Scientist: How does the starting minibinder sit on its target, an HxlR-family transcriptional regulator from Actinomycetes?

Target: MIRVSTKRYGQFCGLARALDLVGDRWSLLIVRELLVGPARYSDLRAGLPGIATNLLARRLRELEGHGILERQLSHDAVVYALTDFGHGLREPVEALVRWSTPLMAAGRGDDTFHTSWLLVALRALLGRPAAGGPACVEIEVDGDVITIHAATDELSVTLGPSGAAQARLASDAATVLGLAAGPVRVADAIRTARHFEGAPEALETIFGRA

Starting binder: SRERIRRLRRRVRSLQQELEASLRRRGYHHDLAHASEFSEEQLSAVQAHMTSDEVDEFTLMMYFREALEAAEAAAAQ

The predicted pose of the binder on its target:
Amino acid sequence: MIRVSTKRYGQFCGLARALDLVGDRWSLLIVRELLVGPARYSDLRAGLPGIATNLLARRLRELEGHGILERQLSHDAVVYALTDFGHGLREPVEALVRWSTPLMAAGRGDDTFHTSWLLVALRALLGRPAAGGPACVEIEVDGDVITIHAATDELSVTLGPSGAAQARLASDAATVLGLAAGPVRVADAIRTARHFEGAPEALETIFGRA
Amino acid sequence: SRERIRRLRRRVRSLQQELEASLRRRGYHHDLAHASEFSEEQLSAVQAHMTSDEVDEFTLMMYFREALEAAEAAAAQ
Repeated sequence: MIRVSTKRYGQFCGLARALDLVGDRWSLLIVRELLVGPARYSDLRAGLPGIATNLLARRLRELEGHGILERQLSHDAVVYALTDFGHGLREPVEALVRWSTPLMAAGRGDDTFHTSWLLVALRALLGRPAAGGPACVEIEVDGDVITIHAATDELSVTLGPSGAAQARLASDAATVLGLAAGPVRVADAIRTARHFEGAPEALETIFGRA
Repeated sequence: SRERIRRLRRRVRSLQQELEASLRRRGYHHDLAHASEFSEEQLSAVQAHMTSDEVDEFTLMMYFREALEAAEAAAAQ
């Protein structure tokens, strides 16, 4: 029998109660991966480089026991998916991304990168467009293509190309994060890009400041 | 029901046999009949040799094994 273990602070405090559930090194990063969508165990492992296999399995059981995620059958495979309660962690995770974004100014250095991390960060940083739109652009980073689609009251960030893209920018993760966070201007991103095509106005709609 | 238990047992055995055969073809010999009782060290050792497809199939096997155990417990009450 595999036992589920949970640390407890014993404090009547909403923050302490949250940390009782997700205050370890990996739980919020597991949530980060599942915010992209349901995932197989192997997909989660790929998006969490450095996690030990037995630790990932234990954390998944603990999060399931807390009602944050569940296993589902999909096309003859088990996938892990956030529950309604687990989806409530989207805003706290995105708030942490926004809070920590100034730390990204030091650059990537020797850090690893995975495209799923950028999907979450872009949604957190771009939010909803203030005005203008619609606009659709493709961003290529490390050989992966991400589509950002902005409409009046919604924004989506998804993996893969789109037939509706008005522009495509091939650049590095740091530049794309700088565009979303604000320090990098569209014109400078185009100038330094590996490749750019299409309408710069679409990038301005998505990344520009009102 | 007893029909559901029979189906779950058959599914678990089939997945176990397929996974053991896949590992064996690559030179790894693991008896997975008692995998629900593995320590963290045993689980880590077994999964270290698994491909991505094998680890996902292992996850599927364990999912149905848990369902089987729950069904057996309910029938015993």

Colleague: The binder's second helix lies against target Thr53, Asn54 and Arg58. Its third runs from target Arg40, Tyr41 and Ser42 across strands bearing Arg71, Leu73, Val78 and Tyr80. All structures and effects on binding here are computed, not measured.

Scientist: The first trial makes the binder replacements Leu43→Phe and Thr59→Asn. Leu43 has no steady contact, while Thr59 rests on target Val78 and Tyr80. What happens?

Colleague: They are predicted to boost binding greatly, so this design becomes the parent. Phe43 lies against target Arg61, and Asn59 keeps Val78 while hydrogen-bonding to Tyr80. Binder Ser44 also gains hydrogen bonds to target Asn54. The amide may suit tyrosine's hydroxyl, though either replacement could contribute.

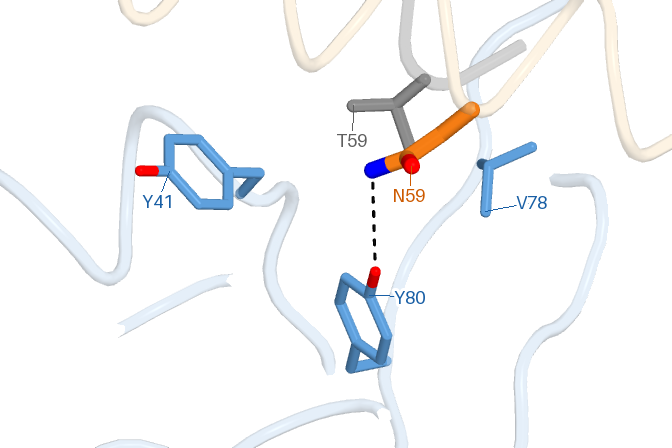
Thr59→Asn beside target Tyr41, Val78 and Tyr80, with the old side chain gray, the new one orange and target residues blue. Only one of the repeated predictions is pictured each time, with dashes for its possible hydrogen bonds; a bond that most other predictions lack is treated as absent in the text.

Scientist: What about Ser44→Glu with Glu66→Gln? Ser44 has those bonds to Asn54, and Glu66 forms a salt bridge with target Arg71.

Colleague: That is expected to hurt. Glu44 pairs with target Arg58, but binder Glu40 loses that partner, and Gln66 holds no steady contact. The new bridge may merely displace another, at the cost of serine's hydrogen bonds.

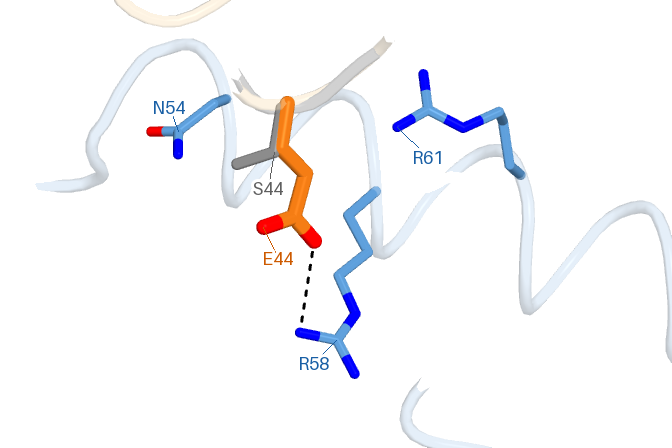
Ser44→Glu with target Asn54, Arg58 and Arg61.

Scientist: And Gln47→Met with Leu60→Ile? Gln47 touches target Asn54 and hydrogen-bonds to Arg61; Leu60 covers target Asp76, Ala77 and Val78.

Colleague: Predicted binding hardly moves, so the parent stays. Met47 meets Asn54 and Ala57, while Ile60 keeps only Ala77. Added nonpolar packing may offset the lost contacts.

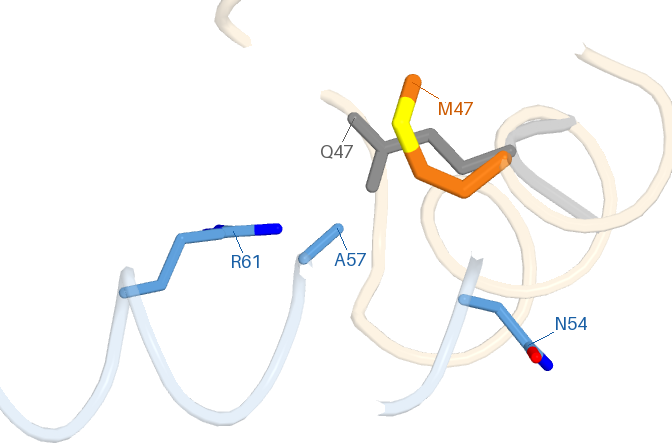
Gln47→Met near target Asn54, Ala57 and Arg61.

Scientist: Next come Ala48→Ser and Tyr63→Trp. Ala48 sits against target Asn54, and Tyr63 against target Leu73 and Val78.

Colleague: A predicted gain, and both replacements join the parent. Ser48 still touches Asn54, while Trp63 spreads over Arg71, Gln72, Leu73 and Val78. The larger ring plausibly covers the strands better, although its effect is not separated from serine's.

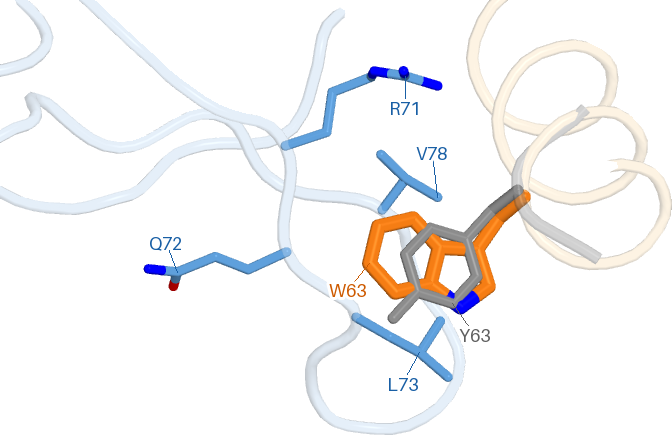
Tyr63→Trp with target Arg71, Gln72, Leu73 and Val78.

Scientist: Suppose we take Phe43→Leu with Ala45→Arg. Phe43 leans on target Arg61, and Ala45 has no regular partner.

Colleague: Binding is predicted to stay about level, and neither is kept. Leu43 also reaches Arg61, while Arg45 of the binder finds no partner. Position 43 apparently needs no ring, hinting that Asn59 matters more in the first trial.

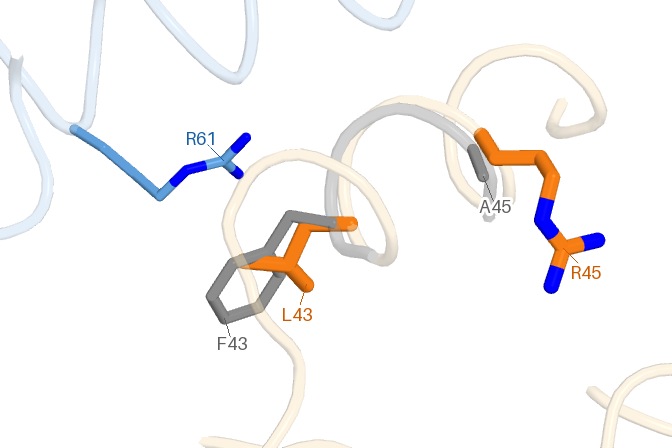
Phe43→Leu and Ala45→Arg, shown with target Arg61.

Scientist: How about Glu40→Tyr and Val55→Tyr? In this parent, Glu40 forms a salt bridge with target Arg61, and Val55 touches target Tyr41.

Colleague: The predicted loss is large. Tyr40 only grazes the target, while Tyr55 contacts Tyr41 and Ala57. Binder Gln47 also loses its bond to Arg61. Removing the charge pair probably costs something, and the bulk at 55 may unsettle the fit.

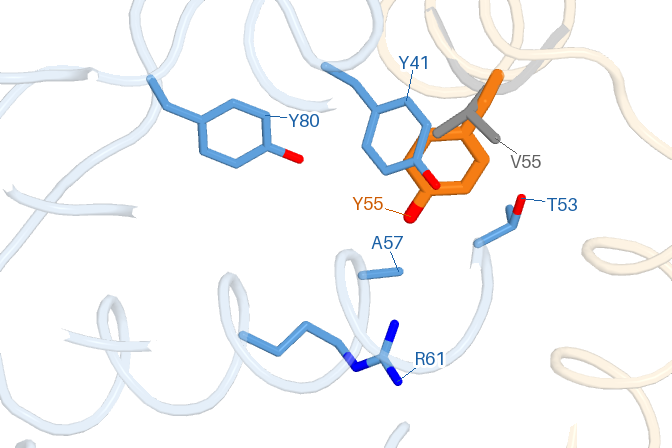
Val55→Tyr among target Tyr41, Thr53, Ala57, Arg61 and Tyr80.

Scientist: What if Gln47→Met accompanies Asn59→Tyr? Gln47 contacts target Asn54 and Arg61; Asn59 touches Val78 and bonds to Tyr80.

Colleague: This is expected to hurt badly. Met47 again meets Asn54 and Ala57. Tyr59 lies against target Tyr41 and Val78 without the Tyr80 bond, and the salt bridges from binder Glu40 and Glu66 vanish. Since methionine seems tolerated in the earlier pairing, suspicion falls on the bulky tyrosine.

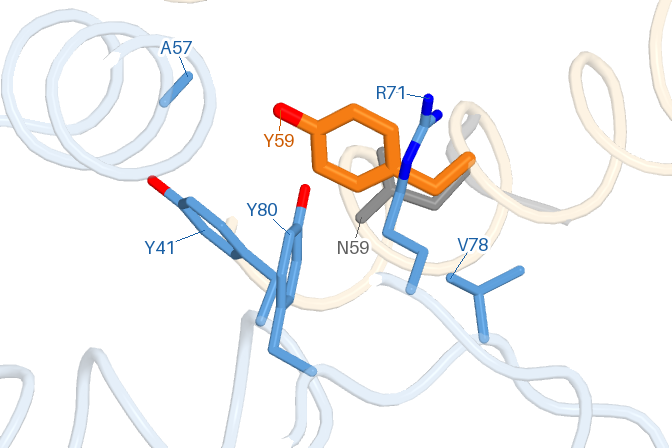
Asn59→Tyr with target Tyr41, Ala57, Arg71, Val78 and Tyr80.

Scientist: Consider Leu60→Asp with Phe64→Tyr. Leu60 rests on target Asp76, and Phe64 on target Leu73.

Colleague: They are predicted to diminish binding sharply. Yet Asp60 pairs with target Arg40 and bonds to the Val78 backbone, while Tyr64 keeps Leu73 and hydrogen-bonds to Asp76. Those contacts don't explain the loss. Perhaps stripping water from the polar groups costs more than the bonds repay.

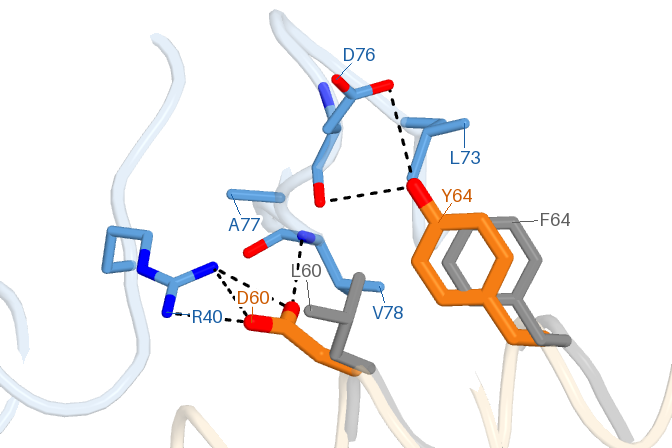
Leu60→Asp and Phe64→Tyr with target Arg40, Leu73, Asp76, Ala77 and Val78.

Scientist: And Glu40→Lys with Phe43→His? Both old residues engage target Arg61, one by charge and one by packing.

Colleague: Here the prediction is a loss. Lys40 and His43 only brush Arg61. Lysine brings like charge toward the arginine, and histidine may offer a poorer packing surface than phenylalanine or leucine.

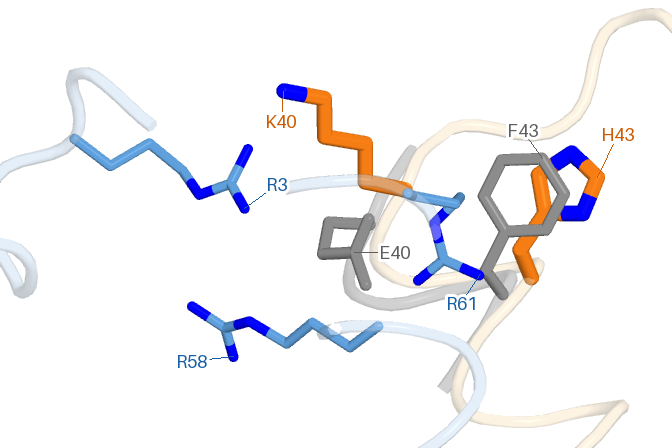
Glu40→Lys and Phe43→His near target Arg3, Arg58 and Arg61.

Scientist: Take Ser52→Asp with Asn59→Ile. Ser52 touches target Tyr41 and Ser42 and hydrogen-bonds to target Arg45; Asn59 contacts Val78 and bonds to Tyr80.

Colleague: A steep loss is predicted. Asp52 gains a salt bridge with Arg45 but leaves Tyr41. Ile59 touches Tyr41, Val78 and Tyr80 with no hydrogen bond, and binder Gln47 and Ser48 come off target Asn54. Either replacement might disturb how the helices sit.

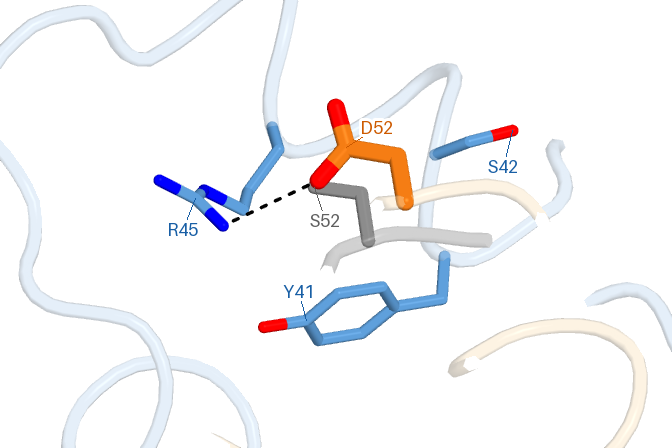
Ser52→Asp beside target Tyr41, Ser42 and Arg45.

Scientist: What do Glu40→Arg and Phe64→Leu do? They replace partners of target Arg61 and Leu73, respectively.

Colleague: They are expected to hurt. The binder's Arg40 merely skims target Val4, and Leu64 has no lasting contact. The charge pair is gone, and leucine may be too short to reach Leu73.

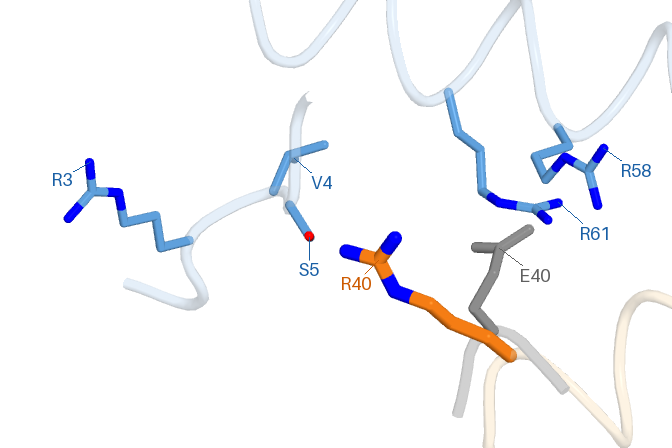
Glu40→Arg with target Arg3, Val4, Ser5, Arg58 and Arg61.

Scientist: And Asp53→Glu with Glu66→Arg? Asp53 just grazes target Ser42, while Glu66 pairs with target Arg71.

Colleague: No real change is predicted, and the parent stands. Neither new residue holds a steady contact. The Arg71 bridge therefore looks dispensable, even when the binder's charge is reversed.

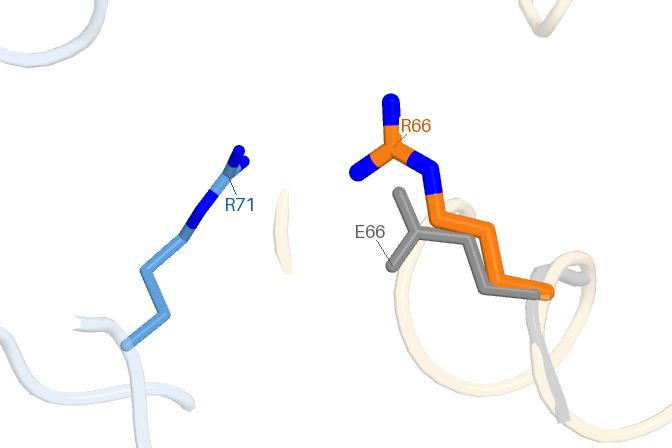
Glu66→Arg near target Arg71.

Scientist: How does Glu40→Lys fare with Asp53→Thr? The old residues provide the Arg61 bridge and that faint touch on target Ser42.

Colleague: The pair is predicted to diminish binding. Lys40 has no stable partner, Thr53 still grazes Ser42, and binder Gln47 and Ser48 lose their contacts. With so little changing at 53, losing Glu40 is the likelier cause.

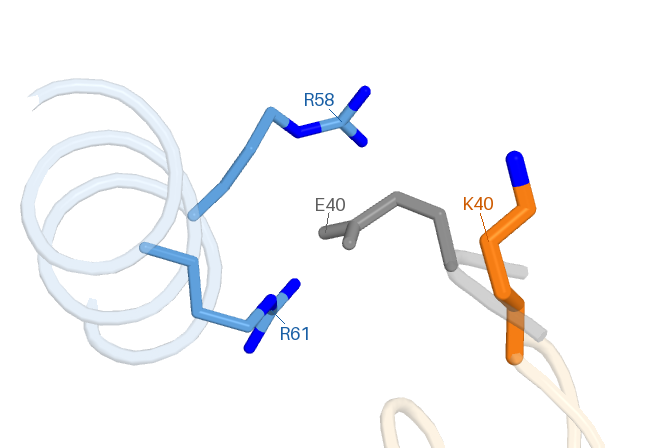
Glu40→Lys with target Arg58 and Arg61.

Scientist: What about Asn59→Thr and Glu66→Asp? Asn59 contacts target Val78 and Tyr80, and Glu66 reaches Arg71.

Colleague: That gives a predicted loss. Thr59 keeps Val78 but not the Tyr80 hydrogen bond, and the shorter Asp66 misses Arg71. Because that bridge seems expendable, the missing hydrogen bond is the better explanation.

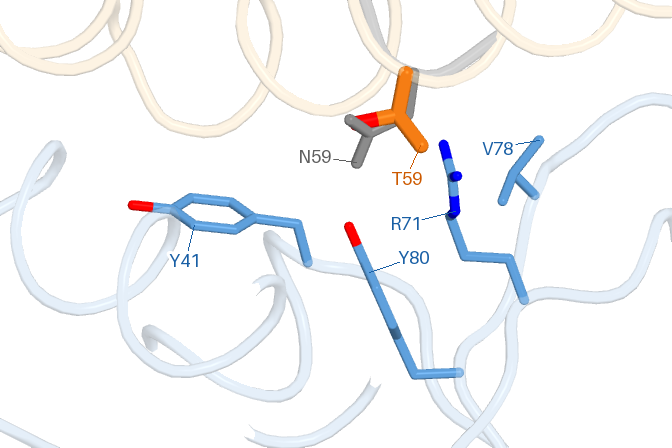
Asn59→Thr among target Tyr41, Arg71, Val78 and Tyr80.

Scientist: And Glu40→Arg with Glu66→Arg, replacing the partners of target Arg61 and Arg71?

Colleague: Expect this to hurt the modelled binding severely. Neither arginine settles against the target. Reversal at 66 seems tolerated elsewhere, which points to position 40, though two added positive charges may compound the repulsion from this arginine-rich surface.

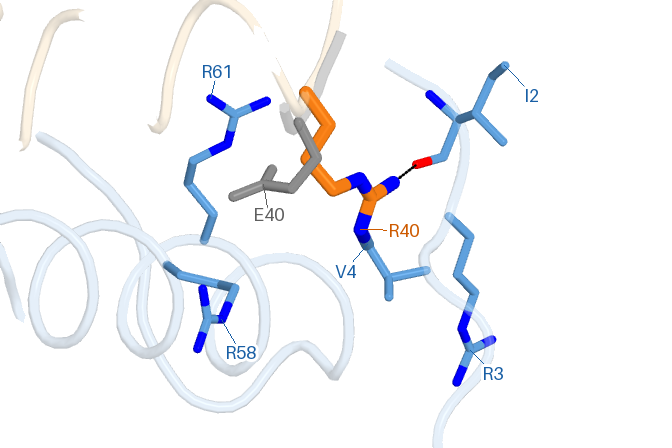
Glu40→Arg near target Ile2, Arg3, Val4, Arg58 and Arg61.

Scientist: Which design comes out best overall?

Colleague: The one carrying Leu43→Phe, Ala48→Ser, Thr59→Asn and Tyr63→Trp. It has a confidently modelled interface and a large predicted gain over the start.

Final binder: SRERIRRLRRRVRSLQQELEASLRRRGYHHDLAHASEFSEEQFSAVQSHMTSDEVDEFNLMMWFREALEAAEAAAAQ

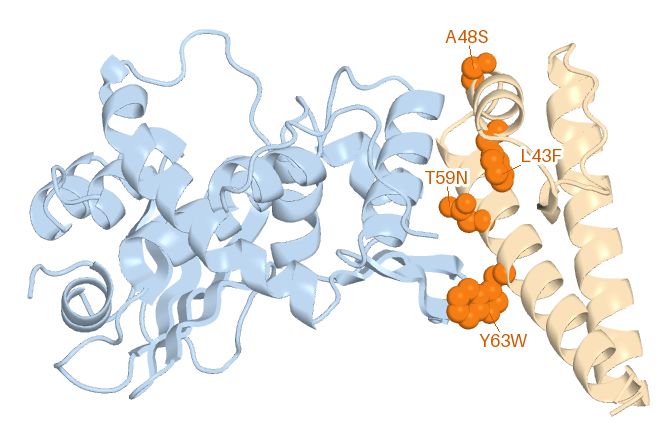
The whole final complex, with the target pale blue, the binder pale orange and side chains differing from the start as orange spheres.

Scientist: So what does this target want from a binder?

Colleague: On the third helix, the predictions favor asparagine at 59 to hydrogen-bond with target Tyr80, and a broad tryptophan at 63 over the strands. Nonpolar Leu60 and Phe64 flank it, while Val55 rests on target Tyr41. Ser52 bonds to target Arg45, and Asp56, never varied, engages target Arg40 and Ser42.

On the second helix, they favor glutamate at 40 and phenylalanine or leucine at 43 against target Arg61, with small serines at 44 and 48 beside target Asn54. Binder positions 45, 47, 53 and 66 look more forgiving.

Since replacements come in pairs, individual blame remains an inference. Still, the predictions argue against positive charge at 40, bulky rings at 55 or 59, and giving up the Tyr80 hydrogen bond. They also caution against acids at 44, 52 or 60, where each new salt bridge comes with a predicted loss.